Scientist: A loop serine on this target, a fungal Arf-GAP domain-containing protein, pairs its backbone with our nanobody's CDR3. Both chains are numbered sequentially, without antibody numbering.

Target: MSINKIATERNQRTLLELVAQPGNDVCADCKSRNPRWASYSLGIFICMNCASIHRKMGTHISKVKSLTMDTWSKEQVEVMKSTGNVKSNAHFNPDETKHPPPTNMIDQERDSDLEKFIRLAYTPRSQIPV

Starting nanobody: EVQLVESGGGLVRAGGSLRLSCAASLRGLSSSFLSMGWFRQDPGKEREFVAAIILINSLTSYPDSVKGRFTISKDNARNAVYLQMNNLKPEDTAVYYCAVAGGLVLEGEDFEYWGQGTQVTVSS

The two are predicted to dock like this:
């Protein structure tokens, strides 16, 4: 087994351990269970649907990888290890009662509402609380 | 708007040390979910990643070419980052740029805001 393959397997094992921790085991955005994607630029674990929305926003806002299908660098794993959903959510959406995620996720209108929610949370000018 | 001003460049002999400073005005980026970094560039070449730091947790990253010789650090009170460069070599000669990325970036891609650069020249 090559040194690169050993490192890749270790990084994936670490990510799967991190995503199983309380707080990380639901999507940072829509709260659906068992996220298998992450934004390593935002330090969050997210579901496939929210990951696709993050990809639409562009890499200047969010950089997304699958936990199992993409190759992760040691640096990217360290970012996820040092951040996580709880810390990132507390920063970008500190009062979820004022800015709750959309609850209706069945059709195109709901996807638009979720996209608005996600853009509001992570767009740089939306990060100014006053 | 984001403004970055580098200082501390100059001429130094091989084996010497130099400390670069980057003063940042981060208005419009009020979040600590930012990364700051240093890059360098020889004329006619692509910019080379030198160092990065994530402001909220101080996690740092360096390429092998400078690891152990260069240290990035931050001063949150002054919105400033520094690059301490020790045991300088002629191949470290370049224009050094301070940069900011939105997000938790430790690798040399997608830095969005750049300073004007400061020249570092290492004589043999």
């Amino acid at each position: 087994m090559s040194i690169n393959k050993i490192a890749t397997e270790r990084n994936q094992r670490t990510l799967l351990e991190l995503v199983a921790q309380p707080g990380n085991d639901v999507c940072a955005d829509c709260k659906s269970r068992n996220p298998r994607w992450a934004s390593y630029s935002l330090g969050i674990f997210i579901c496939m649907n929210c990951a696709s929305i993050h990809r639409k926003m562009g890499t200047h806002i969010s950089k997304v990888k699958s936990l199992t299908m993409d190759t992760w660098s040691k640096e990217q794993v360290e970012v996820m290890k040092s951040t996580g959903n709880v810390k990132s959510n507390a920063h970008f959406n500190p009062d979820e009662t004022k800015h709750p995620p959309p609850t209706n996720m069945i059709d195109q209108e709901r996807d638009s509402d979720l996209e608005k929610f996600i853009r509001l949370a992570y767009t740089p000018r939306s990060q100014i609380p006053v | 708007e984001v403004q970055l001003v580098e200082s501390g460049g100059g001429l130094v002999r091989a084996g010497g040390s130099l400390r670069l400073s980057c003063a940042a005005s981060l208005r419009g980026l009020s979040s600590s979910f930012l990364s700051m970094g240093w890059f360098r560039q020889d004329p006619g070449k692509e910019r080379e990643f030198v160092a990065a730091i994530i402001l909220i947790n101080s996690l740092t990253s360096y390429p092998d070419s400078v690891k152990g010789r260069f240290t990035i650090s931050k001063d949150n009170a002054r919105n400033a980052v520094y690059l301490q460069m020790n045991n300088l070599k002629p191949e470290d000669t370049a224009v050094y740029y301070c940069a900011v990325a939105g997000g938790l970036v430790l690798e040399g891609e997608d830095f969005e805001y750049w300073g004007q650069g400061t020249q570092v020249t290492v004589s043999s």

What holds them together?

Colleague: Every structure and outcome here is a computer prediction, with nothing measured at the bench. That serine is S41, and its partner is binder L104, which also lies against target L42, V79 and T83. In CDR1, F33 meets target T83, S88, H91 and F92, while CDR2 reaches the helix carrying E78 and S82.

Scientist: Take G102E with G103E. These CDR3 glycines only graze target H60 and S41, respectively.

Colleague: The calculation strongly disfavors that mutant and finds no reliable binding arrangement. Two acidic side chains just before L104 may crowd or stiffen the loop, though their effects can't be separated.

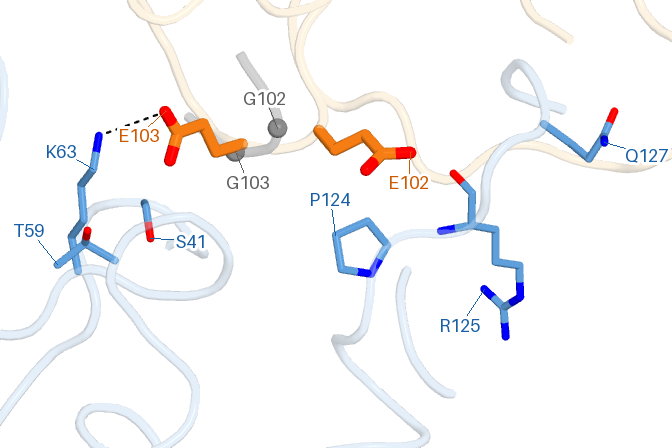
Binder G102E and G103E near target S41, K63 and R125, with old side chains gray, new ones orange and target residues blue. Here and below, any dashes link polar atoms that lie close in one sampled model; only those that persist from model to model count as bonds in the text.

Scientist: What about S32L in CDR1, where the serine brushes target H91?

Colleague: It is a poorer predicted binder, with an uncertain placement. Such a faint original contact doesn't explain why.

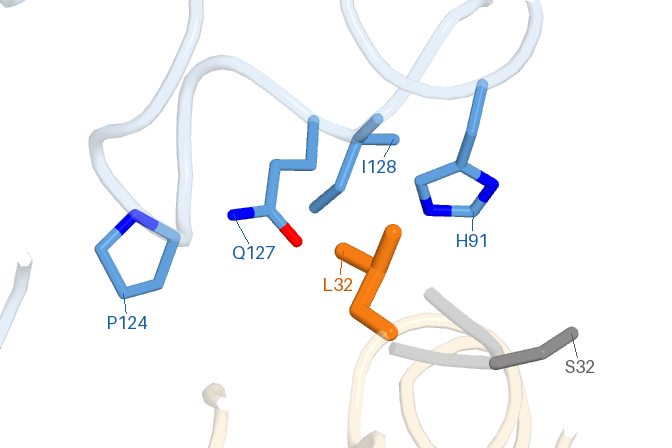
S32L overlaid on the earlier pose, near target H91 and P124.

Scientist: And S30D in CDR1 with V105I in CDR3? Neither original residue has a consistent target contact.

Colleague: Predicted affinity is higher, making this the best design so far. D30 still has no regular partner, but I105 rests against target K63, perhaps because its extra carbon reaches the lysine's nonpolar stem. The binder also shifts: its V2 and L26 engage the target's tail around I128 and P129, while its S31 loses a hydrogen bond to H91. Neither replacement can take sole credit.

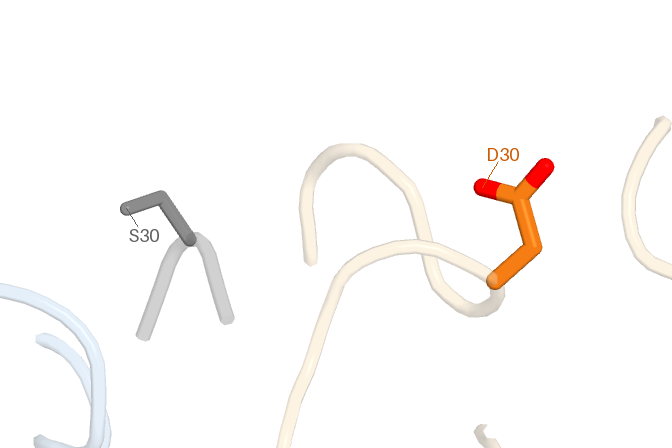
S30D with the old binder overlaid on the new pose and no target residue close enough to draw.

Scientist: Keeping those, consider L59H and E107R. Binder L59 touches target E78, while E107 hydrogen-bonds to S73 and Q76 and sits against the like-charged E75.

Colleague: Together they are computed to be highly unfavorable, and no dependable pose emerges. Arginine looks attractive beside E75, but it cannot accept hydrogen bonds as glutamate does. That could matter, as could losing the leucine.

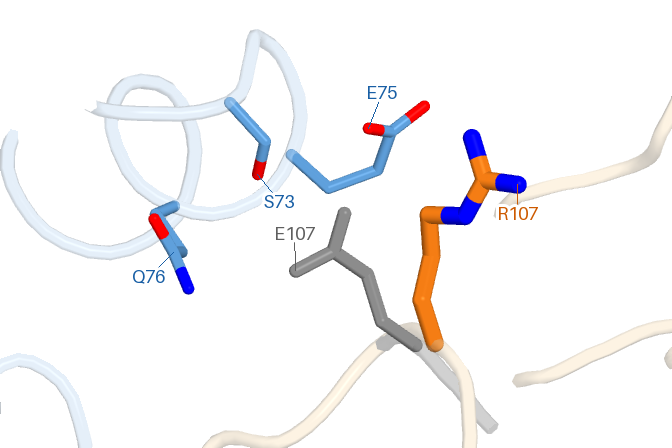
E107R beside target S73, E75 and Q76.

Scientist: How does F33L with L59D fare? F33 now nestles against target L42, H91 and F92, and L59 against E78.

Colleague: This is a much poorer predicted binder, without a settled position. Leucine lacks the broad ring that probably suits this partly aromatic patch, and aspartate would bring negative charge toward E78. Either could be responsible.

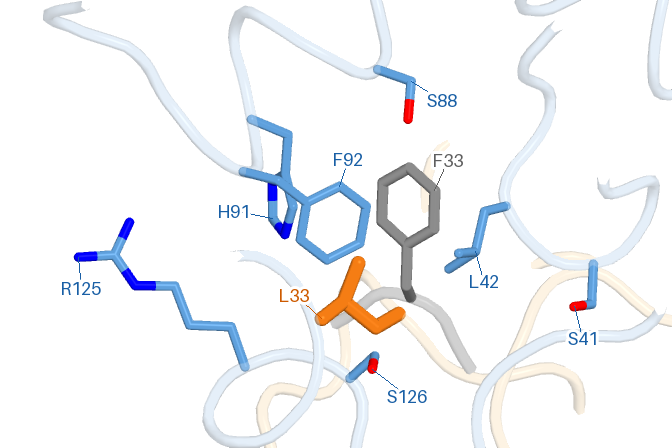
F33L overlaid on the earlier pose, near target L42, H91 and F92.

Scientist: Suppose we pair I54M in CDR2 with G102E. I54 skims target V79, and G102 now skims S126 and I128.

Colleague: Predicted affinity is lower. M54 does settle against V79, and E102 touches P124 and hydrogen-bonds to the R125 backbone. But the binder shifts, and V2 and L26 let go of the target's tail, so the local gains may not cover the losses.

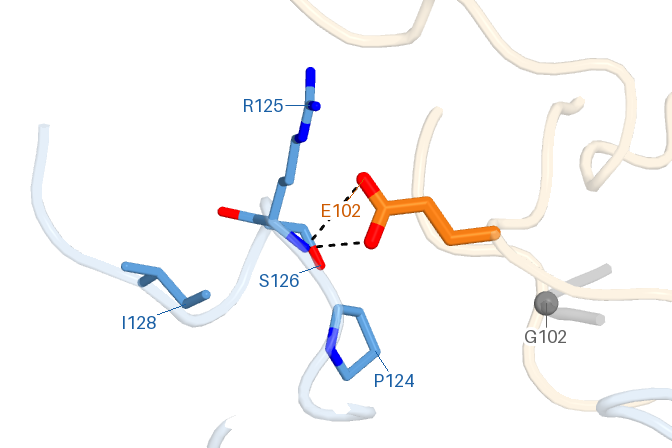
G102E near target P124, R125 and S126.

Scientist: What of Y113D, at the end of CDR3? The tyrosine lies against target I128 and V130.

Colleague: The prediction is essentially unchanged, so we keep the tyrosine. D113 finds no lasting partner, and the backbone hydrogen bond from binder V2 to target P129 disappears. The ring's contact with the tail seems dispensable.

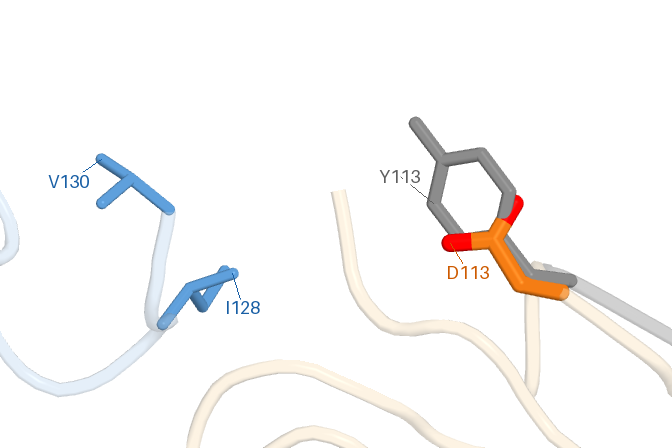
Y113D beside target I128 and V130.

Scientist: Then S31R with L59T? Binder S31 has just a glancing contact with target H91, and L59 leans on E78.

Colleague: That pair is disfavored by the calculation. R31 holds nothing consistently, T59 hardly reaches E75 and E78, and V2 and L26 lose the tail. Leucine's longer nonpolar chain may suit this helix, although no mutant has changed it alone.

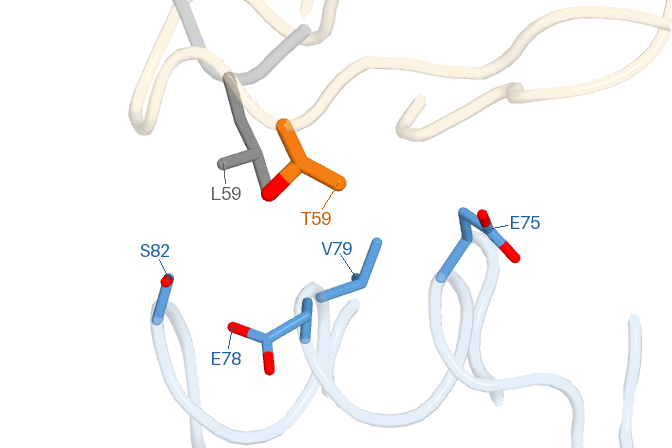
L59T near target E75, E78 and V79.

Scientist: Consider L26I and F33T, both in CDR1. L26 contacts target P129, and F33 the patch of L42, H91 and F92.

Colleague: Predicted affinity is far lower, and the binder cannot be placed with confidence. As with leucine at 33, I suspect a smaller side chain leaves that patch poorly covered, but L26I may contribute.

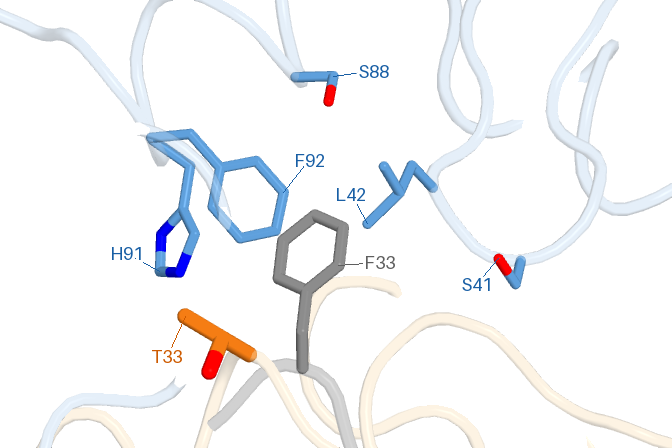
F33T near target L42, H91 and F92.

Scientist: What does G102R do by itself? The glycine makes only light contact with target S126 and I128.

Colleague: It is favored by the calculation and joins the best design so far. R102 lies against target H60 and hydrogen-bonds to Q127, while the backbone of binder G28 bonds to S126. Arginine's length and hydrogen-bond donors plausibly supply reach that glycine lacks. V2 and L26 release the tail here too, so that loss alone probably doesn't explain the result with I54M and G102E.

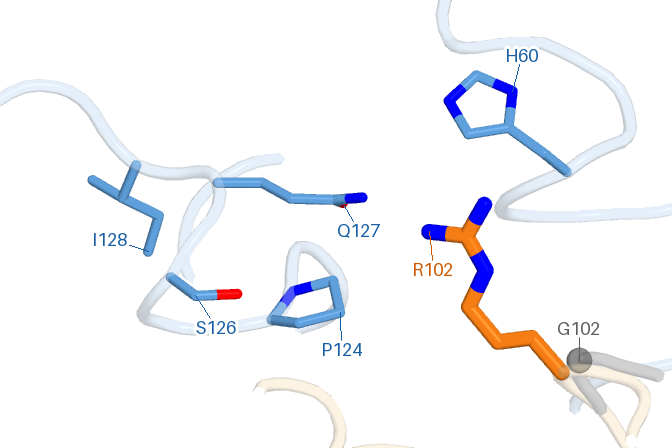
G102R near target H60, S126 and Q127.

Scientist: From there, take G28D and L106I. G28 has that backbone bond to target S126, and L106 in CDR3 covers E75 and V79.

Colleague: The mutant is heavily disfavored by the calculation. D28 has no stable contact, and I106 keeps E75 but loses V79. The binder moves, with its L34 and I56 meeting H91 as F33 leaves L42, S88 and H91. Either lost glycine flexibility or isoleucine's different branching might unseat it.

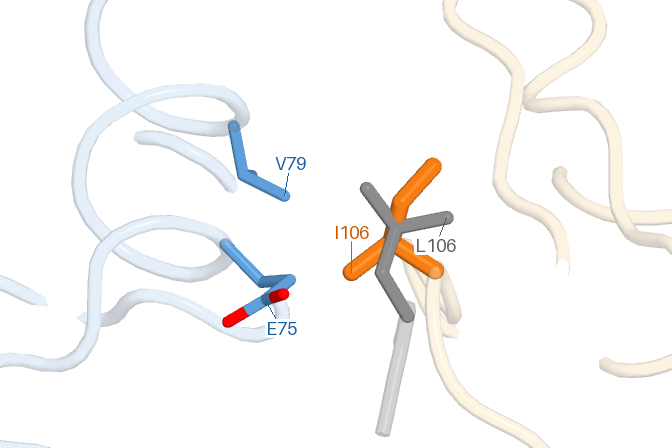
L106I beside target E75 and V79.

Scientist: And D110K alone? This CDR3 aspartate sits against target K63.

Colleague: That is computed to be very unfavorable. K110 has no persistent partner, and R102 comes away from target H60. The likely cause is a positive charge facing K63, where an acid was complementary.

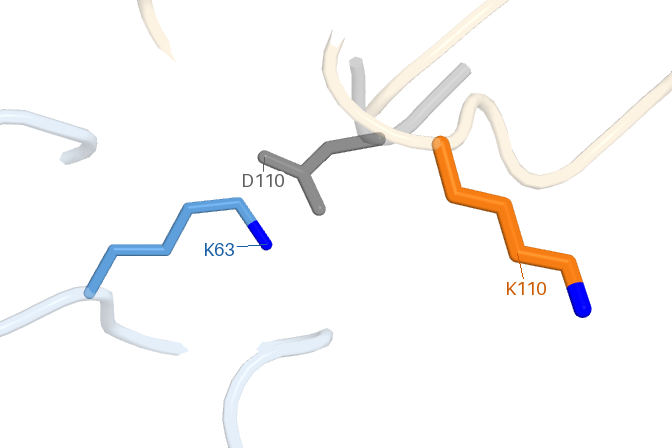
D110K near target K63.

Scientist: How about L104F with E107T? L104 pairs with the target's S41 backbone and fits among L42, V79 and T83. E107 hydrogen-bonds to S73 and adjoins E75.

Colleague: Predicted affinity drops sharply, and no convincing pose remains. The ring may be too bulky for leucine's niche, or threonine too short to reach S73. Removing the like charge beside E75 doesn't rescue the pair.

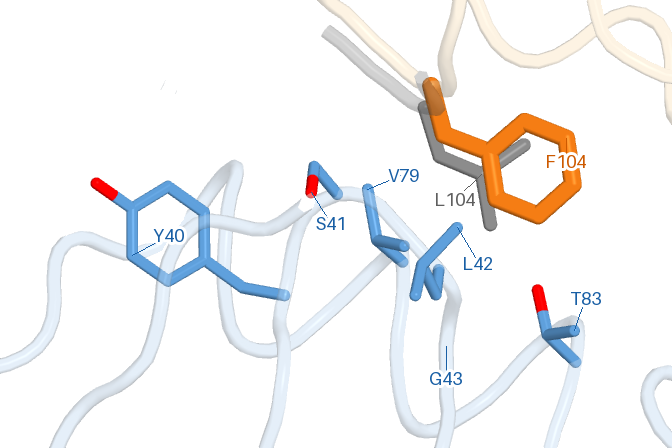
L104F among target S41, L42, V79 and T83.

Scientist: What about S32L with N57Q? S32 now lightly touches target H91, F92 and P124, and N57 in CDR2 hydrogen-bonds to S82.

Colleague: This is a better predicted binder and becomes the best design so far. L32 rests on P124, a nonpolar match, Q57 preserves the bond to S82, and binder D110 regains the salt bridge it had with K63 at the start. S32L alone was disfavored in the starting design, so the difference may come from Q57 or from the replacements adopted since.

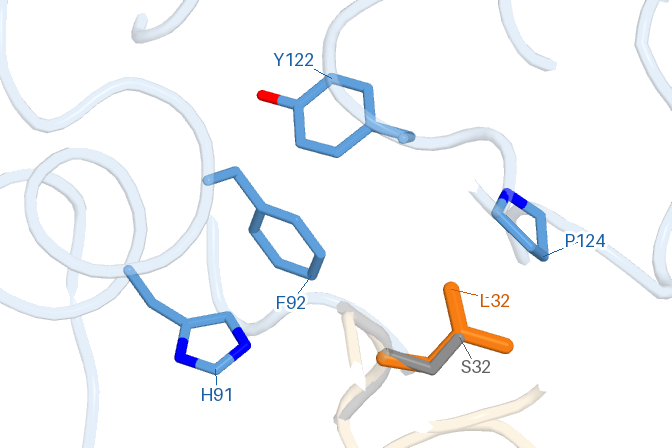
S32L near target H91, F92 and P124.

Scientist: On that background, take Q57H with L104F. Q57 bonds to target S82, and L104 still occupies its niche beside S41.

Colleague: Predicted affinity is much lower. H57 touches S82 and hydrogen-bonds to T83, while F104 keeps the backbone pairing and also reaches G43. Yet CDR1 loosens, as S31 loses target H91, L32 loses P124 and F33 loses L42. Both mutants containing F104 fare badly, suggesting that the ring displaces neighboring contacts, though neither isolates it.

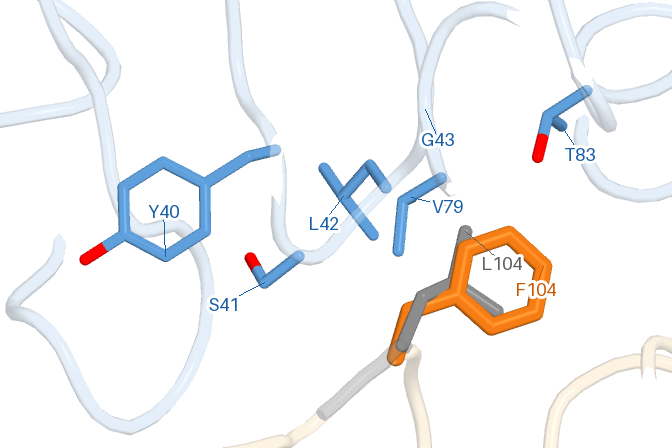
L104F near target S41, L42, G43 and T83.

Scientist: Which design comes out best overall?

Colleague: The one carrying S30D, S32L, N57Q, G102R and V105I. It is a far better predicted binder than the start, with a confidently modelled interface.

Final nanobody: EVQLVESGGGLVRAGGSLRLSCAASLRGLDSLFLSMGWFRQDPGKEREFVAAIILIQSLTSYPDSVKGRFTISKDNARNAVYLQMNNLKPEDTAVYYCAVARGLILEGEDFEYWGQGTQVTVSS

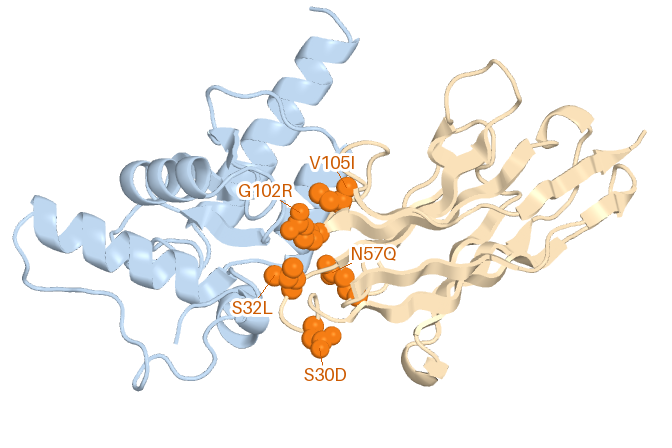
The final complex, with the target pale blue, the binder pale orange and side chains that differ from the start as orange spheres.

Scientist: So what does this target want from a binder?

Colleague: The predictions favor two nonpolar anchors: leucine at 104, among target L42, V79 and T83 with its backbone paired to S41, and aromatic F33 against L42, H91 and F92. Around them, binder L59 and L106 cover the helix from E75 to V79, I105 meets K63, and L32, in this setting, meets P124. The preferred polar groups are a long arginine at 102 toward H60, an acid at 110 facing K63, glutamate at 107 for S73, and an amide at 57 for S82.

The clearest thing to avoid is a positive charge at 110. From paired replacements, the predictions also caution against shrinking 33, enlarging 104, putting an acid at 102, or exchanging L59 or E107. Contacts with the target's tail appear negotiable, and the calculation favors new contacts that leave both anchors seated.